# A three-helix minibinder on the DUF6968 domain-containing protein of *Blastococcus saxobsidens*

The surface covered here is a mixed one. Its centre is a helix that offers leucine, alanine and histidine side chains. On one side lies a strand with an exposed phenylalanine, next to loops that carry two aspartates. On the other, a loop near the C-terminal end of the chain presents a phenylalanine and leucines. A binder for this site therefore needs greasy side chains for the helix and the far loop, and hydrogen-bonding groups for the acidic loops.

The target is the DUF6968 domain-containing protein from *Blastococcus saxobsidens*, and the binder is a helical minibinder of 94 residues. The structures are models, and every verdict on binding derives from a computed judgement of the modelled interface, not from an experiment.

Target sequence: MTMVQQLGQVVAERRLEAVAADGTRTPVTVLIGAPVPDPAGGGDWFCPHRVDGLGEDSAGGAFGVDSLQALLLSVHALRLGLDQRAEEASVRLEWLGLPDTGLTVPPPFLGLRPRG

Starting binder sequence: QKEKKLKEKLLEEMLEIYEKYKKKALKILKKYKDLYDDEELKDVLDEFEDYYKEFEYIASNLKNPRNIAHVVELMEEDFKAFIKELEEFLEENQ

In silico complex, binder last:
């Protein structure tokens, strides 16, 4: 039995549209929850997120060494997962009418190493 | 003790995944070799190595091996996206 991760307190939301080849538009909701200490303990952090309306509703997240890293990795994982799930559902994701989710988060390694 | 060995195994797995996807990137670059010079090739490979180093840094500082495994999976997903973006870029400039 897969454990369903709790979203907790929602701190951010984005509403997208999934556009099918026949032009049908359905709403997709992206939610990001507040980073929390890892429920398993030990000092790591977890930032949950959730995607509703893109195929099956799903919950996910990312772990980090502190709350900010978990948050940044969670948004990065969310971007990657949205791209994969849109392809699986044969839809294009749009934000504000553009074919772009608008998740313009820098690469997952913010602050660890300059990019050249 | 067992956690330390598991962490070392997961970090080794990260390296193996990195090398696997580096080989995939090189195959794509060779297919489009007329589109870039040696300095551009080095820049792409350096960027790919930087991605690996950043993930390895995160994984090496996580406490729970289960969380390290999650980061390893995220790194592989990121590498798949990188390969796709690289190939699309080269095709558009051919």
């Amino acid at each position: 039995m897969t454990m369903v991760q709790q979203l907790g307190q929602v701190v951010a939301e984005r509403r997208l549209e999934a556009v099918a080849a026949d032009g049908t538009r359905t709403p997709v909701t992206v939610l990001i929850g507040a980073p929390v200490p890892d429920p398993a303990g030990g000092g790591d952090w977890f930032c949950p997120h959730r995607v509703d309306g893109l195929g099956e509703d799903s919950a996910g997240g990312a772990f980090g060494v502190d709350s900010l890293q978990a948050l940044l990795l969670s948004v990065h994982a969310l971007r990657l997962g949205l791209d994969q799930r849109a392809e699986e559902a044969s839809v294009r994701l749009e934000w504000l009418g553009l074919p772009d989710t608008g998740l313009t988060v820098p690469p997952p390694f913010l602050g660890l190493r300059p990019r050249g | 003790q067992k956690e330390k060995k598991l962490k070392e195994k997961l970090l080794e797995e990260m390296l193996e995944i990195y090398e696997k996807y580096k080989k995939k990137a090189l195959k794509i670059l060779k297919k489009y070799k007329d589109l870039y010079d040696d300095e551009e090739l080095k820049d792409v490979l350096d960027e790919f190595e930087d991605y690996y180093k950043e993930f390895e840094y995160i994984a090496s500082n996580l406490k729970n091996p289960r969380n390290i495994a999650h980061v390893v999976e995220l790194m592989e997903e990121d590498f798949k996206a990188f390969i796709k973006e690289l190939e699309e870029f080269l095709e558009e400039n051919q």

In the starting model, the binder's helix 2 lays Y51 and F55 against target F109, and I58 against target Q69 and L73. The loop that follows places L62 on D44, G64 and V65 of the target, while the backbones of K63 and N64 hydrogen-bond to D44. From helix 3, N67 hydrogen-bonds to D38 and D44 and rests on F63, which H70 also touches. Further along, L74 sits on L73 and A77, and D78 hydrogen-bonds to H76 while resting on H76 and L80.

Each design below is made from the parent, the best-ranked design up to that point, and its rank refers to predicted binding.

## N67W

The first design carries the substitution N67W, at the start of helix 3, and it ranks lower than the parent, which is kept. In the parent, N67 hydrogen-bonds to both D38 and D44 of the target and rests on F63. W67 keeps the hydrogen bond to D38 and gains broad contact with D38, D44 and F63, but its hydrogen bond to D44 is gone. Elsewhere, binder F89 comes to rest on target P114. A likely reason for the drop is that a large, mostly nonpolar indole is a poor exchange for a compact amide beside two acidic residues.

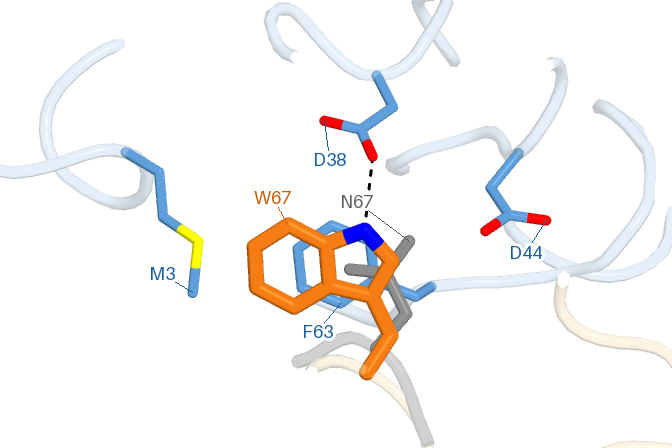
Close-up of N67W, with the old side chain in gray, the new one in orange and target residues M3, D38, D44 and F63 in blue. The close-ups each come from a single predicted structure, whose polar contacts are dashed; only those that persist from model to model count as bonds in the text.

## N64R

N64R alters the loop between helices 2 and 3, and the design ranks level with the parent, so the parent stands. N64 meets the target through its backbone, which hydrogen-bonds to D44. R64 preserves that bond, and its longer side chain also reaches A40. The key contact does not depend on the side chain, which may be why the exchange is tolerated. The positive charge forms no modelled salt bridge with the nearby aspartates.

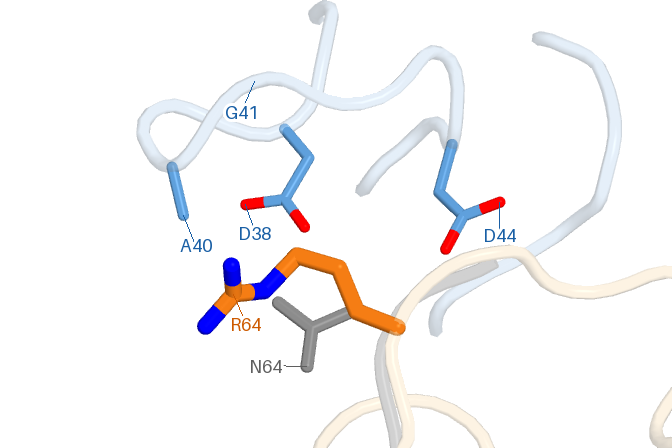
Close-up of N64R, with target residues D38, A40, G41 and D44.

## A81V

On helix 3, A81V enlarges a small side chain facing the target's helix. The design ranks about equal to the parent and is not carried forward. A81 only grazes target L80, whereas V81 rests on it properly. The added contact is nonpolar on nonpolar, which is sound chemistry, but it is probably too small a gain to move the prediction.

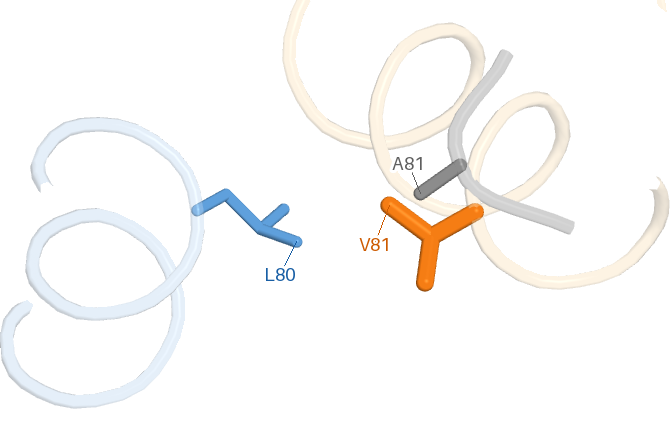
Close-up of A81V, with target residue L80.

## K63T

K63T returns to the loop before helix 3, and again the rank does not change; the parent remains in place. K63 rests on G42 and D44 of the target, and its backbone hydrogen-bonds to D44. T63 keeps the backbone bond and the contact with G42, and its side chain adds hydrogen bonds to D44 and to the backbone of G42. Binder H70 also picks up target M3. The short hydroxyl side chain seems to replace the long, charged one without net benefit, perhaps because the backbone bond was already in place.

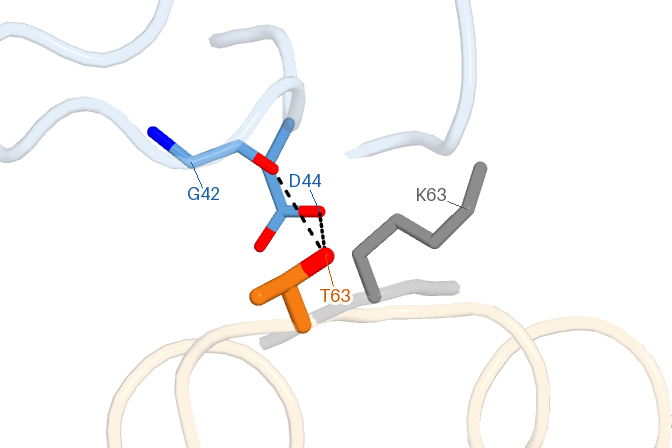
Close-up of K63T, with target residues G42 and D44.

## Y51I + E77Q

This design pairs Y51I on helix 2 with E77Q on helix 3. It ranks higher than the parent and becomes the new parent. The contacts do not explain the gain. Y51 rested on target F109, while I51 has no lasting contact in this model, and residue 77 merely brushes L80 both before and after. The binder also settles into a shifted pose, so the benefit may lie in the new placement as a whole. Because the two substitutions arrive together, neither can be credited alone.

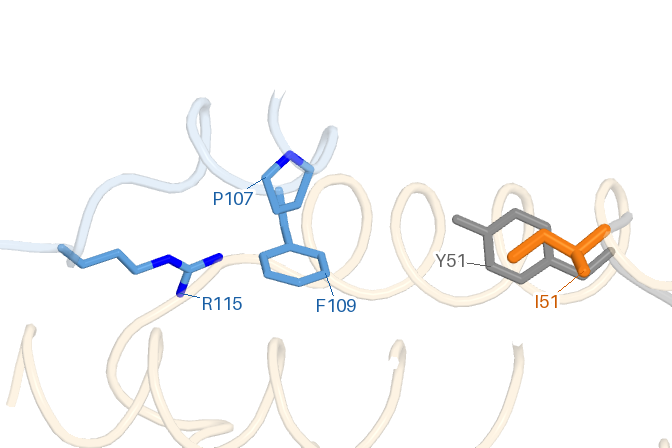
Close-up of Y51I, with target residues P107, F109 and R115.

## I68V + E85D

Both substitutions, I68V and E85D, lie on helix 3, and together they leave the rank where it was; the parent is retained. Residue 68 has no lasting contact with the target in either form. E85 forms a salt bridge with target R79, sits near the like charge of D83 and rests on F109. D85 loses all of this and only skims R113 and P114. Aspartate has the same charge on a shorter side chain, which probably accounts for the lost bridge. The loss carries no visible penalty in this pair.

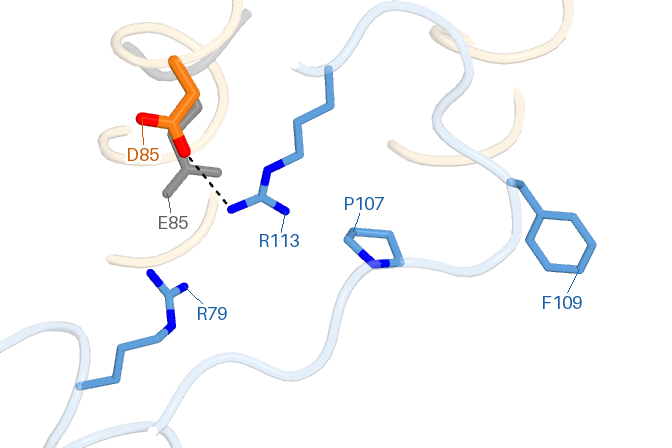
Close-up of E85D, with target residues R79, P107, F109 and R113.

## Y36E + E40D

Y36E falls in the loop before helix 2 and E40D at the beginning of that helix. The design ranks the same as the parent, which is kept. Y36 lies across L112, R113 and P114 of the target, and E40 touches L112; E36 and D40 make no lasting contact. Losing an aromatic side chain from a partly nonpolar patch might be expected to cost something, yet the prediction holds level. These contacts at the edge of the interface therefore appear to contribute little.

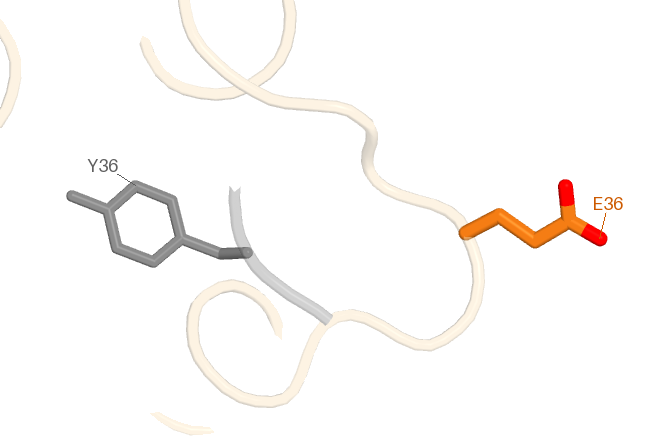
Close-up of Y36E, with the old binder laid onto the new pose and no target residue near enough to be drawn.

## D78T

D78T exchanges a charged side chain on helix 3 for a neutral one. The design ranks higher than the parent and takes its place. D78 hydrogen-bonds to target H76 and rests on H76 and L80. T78 keeps the hydrogen bond but not the packing, while binder L74 now reaches H76 as well. As this is a single substitution, the gain belongs to it. A plausible reason is that threonine supplies the polar contact without putting a negative charge beside a leucine.

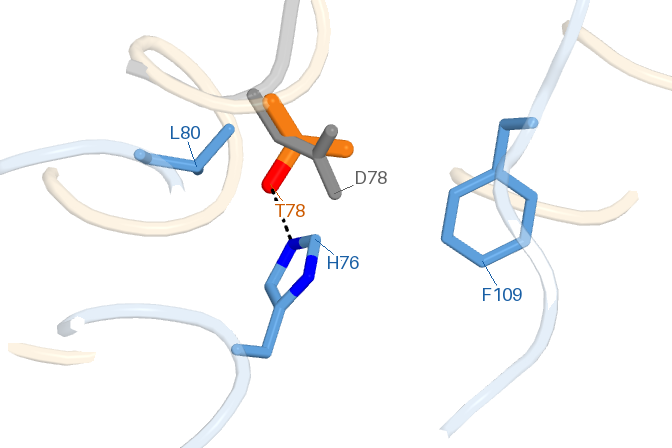
Close-up of D78T, with target residues H76, L80 and F109.

## Y36R + L74N

Y36R, in the loop before helix 2, is joined here by L74N, in the middle of helix 3. The design ranks lower, and the parent stays. Residue 36 has no lasting contact with the target before or after. L74 rests on L73, H76 and A77, whereas N74 only grazes A62 and A77, in a pose that has shifted. Placing a polar amide where a leucine met a largely nonpolar surface is the likelier cause, although the pair does not isolate it.

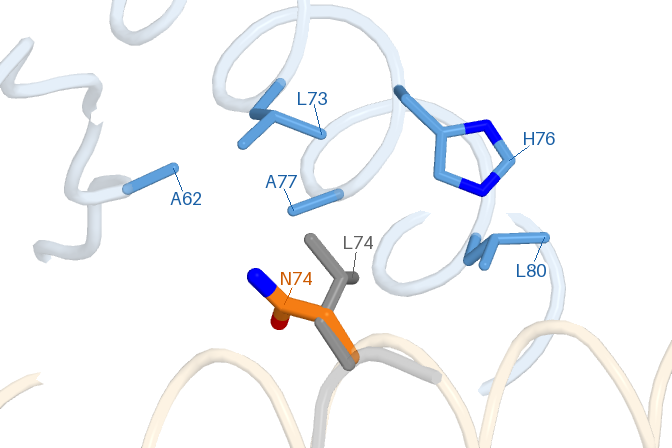
Close-up of L74N, with target residues A62, L73, H76, A77 and L80.

## F82Y

F82Y adds a hydroxyl group to an aromatic ring on helix 3, and the design ranks on a par with the parent, which is not replaced. F82 lightly touches F109 and L110 of the target; Y82 has no lasting contact. The pose shifts, and binder I58 now rests on F109. With so slight a contact to begin with, there was probably little to lose.

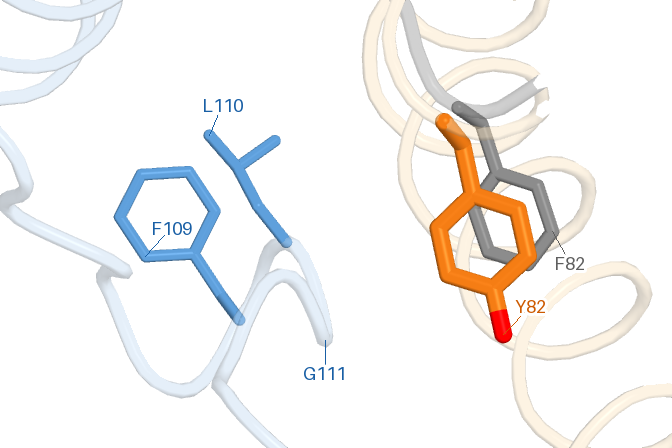
Close-up of F82Y, with target residues F109, L110 and G111.

## L62Y + L74Y

Two leucines become tyrosines in this design: L62Y in the loop before helix 3 and L74Y on the helix itself. It ranks far lower than the parent, which is kept. Y62 holds on to D44, G64 and V65, and adds F63 along with a side-chain hydrogen bond to that residue's backbone. Y74, by contrast, gives up L73, H76 and A77 for A62 and a hydrogen bond to the backbone of G61. The pose shifts, and binder E40, E47 and K63 gain contacts with L112, P108 and G43. Tyrosine's bulk may not fit where leucine did, but the design cannot say which position does the harm.

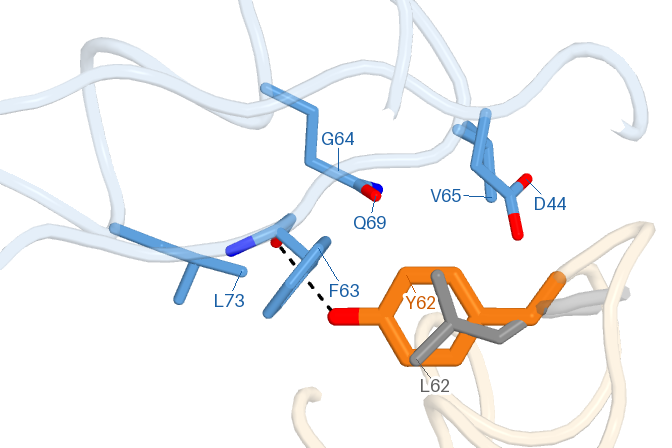
Close-up of L62Y, with target residues D44, F63, G64, V65, Q69 and L73.

## I51V

I51V trims one carbon from the side chain now present at position 51 of helix 2. The rank is unchanged, and so is the parent. In the current parent, I51 rests on target F109; V51, being smaller, makes no lasting contact with it. The prediction seems not to rely on that touch, provided the residue is a small aliphatic one.

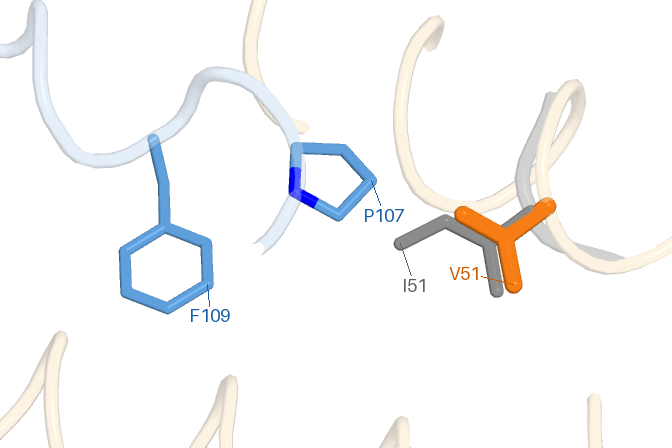
Close-up of I51V, with target residues P107 and F109.

## Y36A + E40R

Y36A and E40R revisit the loop before helix 2 and the start of that helix. This design, too, ranks level with the parent, and nothing is carried forward. Residue 36 has no lasting contact in either form, and E40 only brushes target L112, a touch that R40 loses. Reversing the charge at position 40 has no visible effect, presumably because nothing on the target engages it closely.

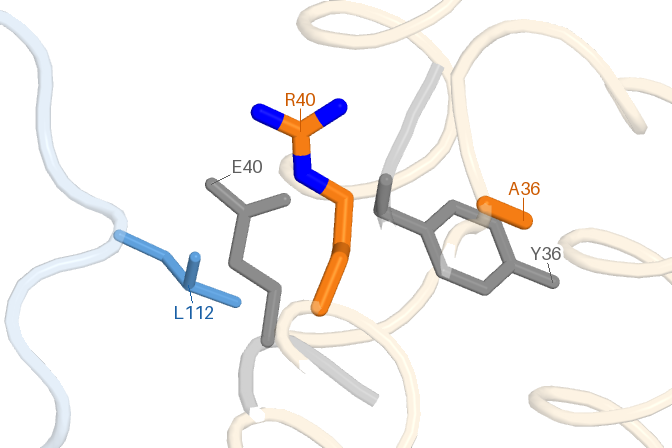
Close-up of E40R and Y36A, with target residue L112.

## E85L

At position 85 of helix 3, E85L replaces a charged side chain with a greasy one, and the design ranks about the same as the parent, which remains. E85 forms a salt bridge with target R79 but lies close to the like charge of D83. L85 gives up the bridge and rests on P107 and F109 instead. Binder E40, E47 and L86 also gain contacts with L112, P108 and F109 respectively. The nonpolar contact and the lost bridge may roughly cancel out.

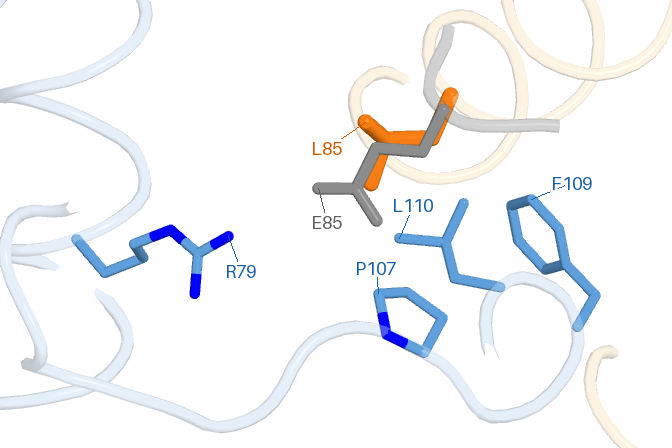
Close-up of E85L, with target residues R79, P107, F109 and L110.

## F55Q

F55Q puts a polar amide in place of an aromatic ring on helix 2. The design ranks lower than the parent, so the parent is kept. The contacts do not explain why: residue 55 only grazes target L73 in both models, and binder K63, E85 and L86 even gain contacts, the first with G43 and the other two with F109. The lost ring may matter in a way that the list of contacts does not capture.

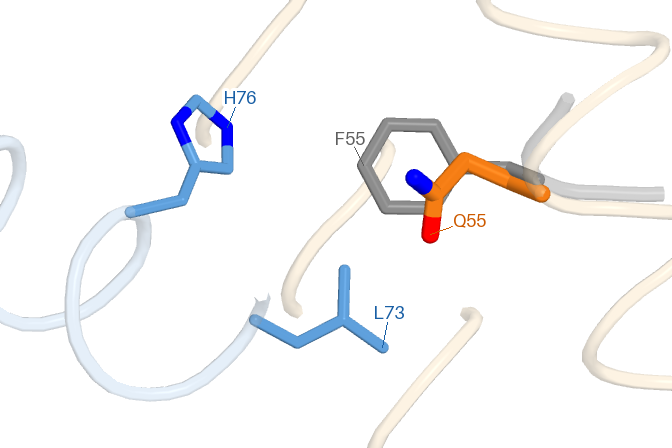
Close-up of F55Q, with target residues L73 and H76.

## E85D

E85D, seen earlier alongside I68V, is now made alone, and the design ranks level with the parent, which stands. E85 bridges to target R79 near the like charge of D83, while D85 makes no lasting contact. The shorter side chain again appears unable to sustain the bridge, and the prediction again shows no cost.

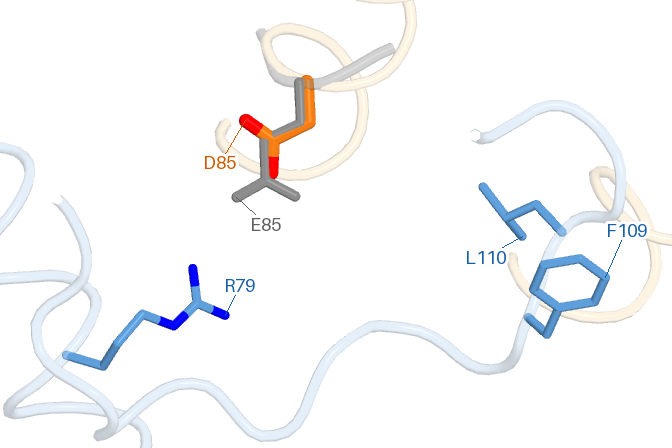
Close-up of E85D, with target residues R79, F109 and L110.

## The best design

The best-ranked design is the parent that emerged from D78T. It differs from the starting binder by Y51I, E77Q and D78T, and it ranks far higher than that binder, with a confidently predicted interface.

Final binder sequence: QKEKKLKEKLLEEMLEIYEKYKKKALKILKKYKDLYDDEELKDVLDEFEDIYKEFEYIASNLKNPRNIAHVVELMEQTFKAFIKELEEFLEENQ

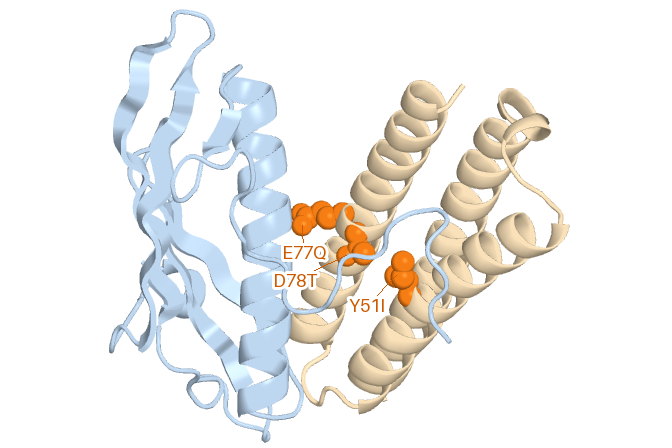
The whole final complex, with the target in pale blue, the binder in pale orange and the side chains that differ from the start as orange spheres.

## What this target wants from a binder

The predictions favor a compact polar residue at position 67, where asparagine hydrogen-bonds to target D38 and D44 and also rests on F63; tryptophan there ranks lower. In the preceding loop, the backbones of residues 63 and 64 hold D44. Their side chains can vary, since threonine at 63 and arginine at 64 change nothing.

The target's helix calls for a nonpolar side chain of leucine's size at position 74, against L73, H76 and A77. Asparagine and tyrosine both coincide with lower ranks, though each came with a second substitution. Leucine at 62 also looks worth keeping, with the same reservation. At 78, beside H76, neutral threonine is preferred to aspartate.

Opposite target F109, isoleucine and valine serve equally well at position 51. The gain over tyrosine arrived together with E77Q and so remains unassigned. Phenylalanine at 55 is favored over glutamine, for reasons the contacts leave open.

Other positions are forgiving. Residue 85 accepts glutamate, aspartate or leucine, so its salt bridge to R79 appears dispensable. The changes tried at 81 and 82 make no difference, nor do the paired changes E or A at 36 with D or R at 40. What the predictions advise against is a bulky aromatic at 67, a polar amide at 55, and, more tentatively, replacing the leucine at 74.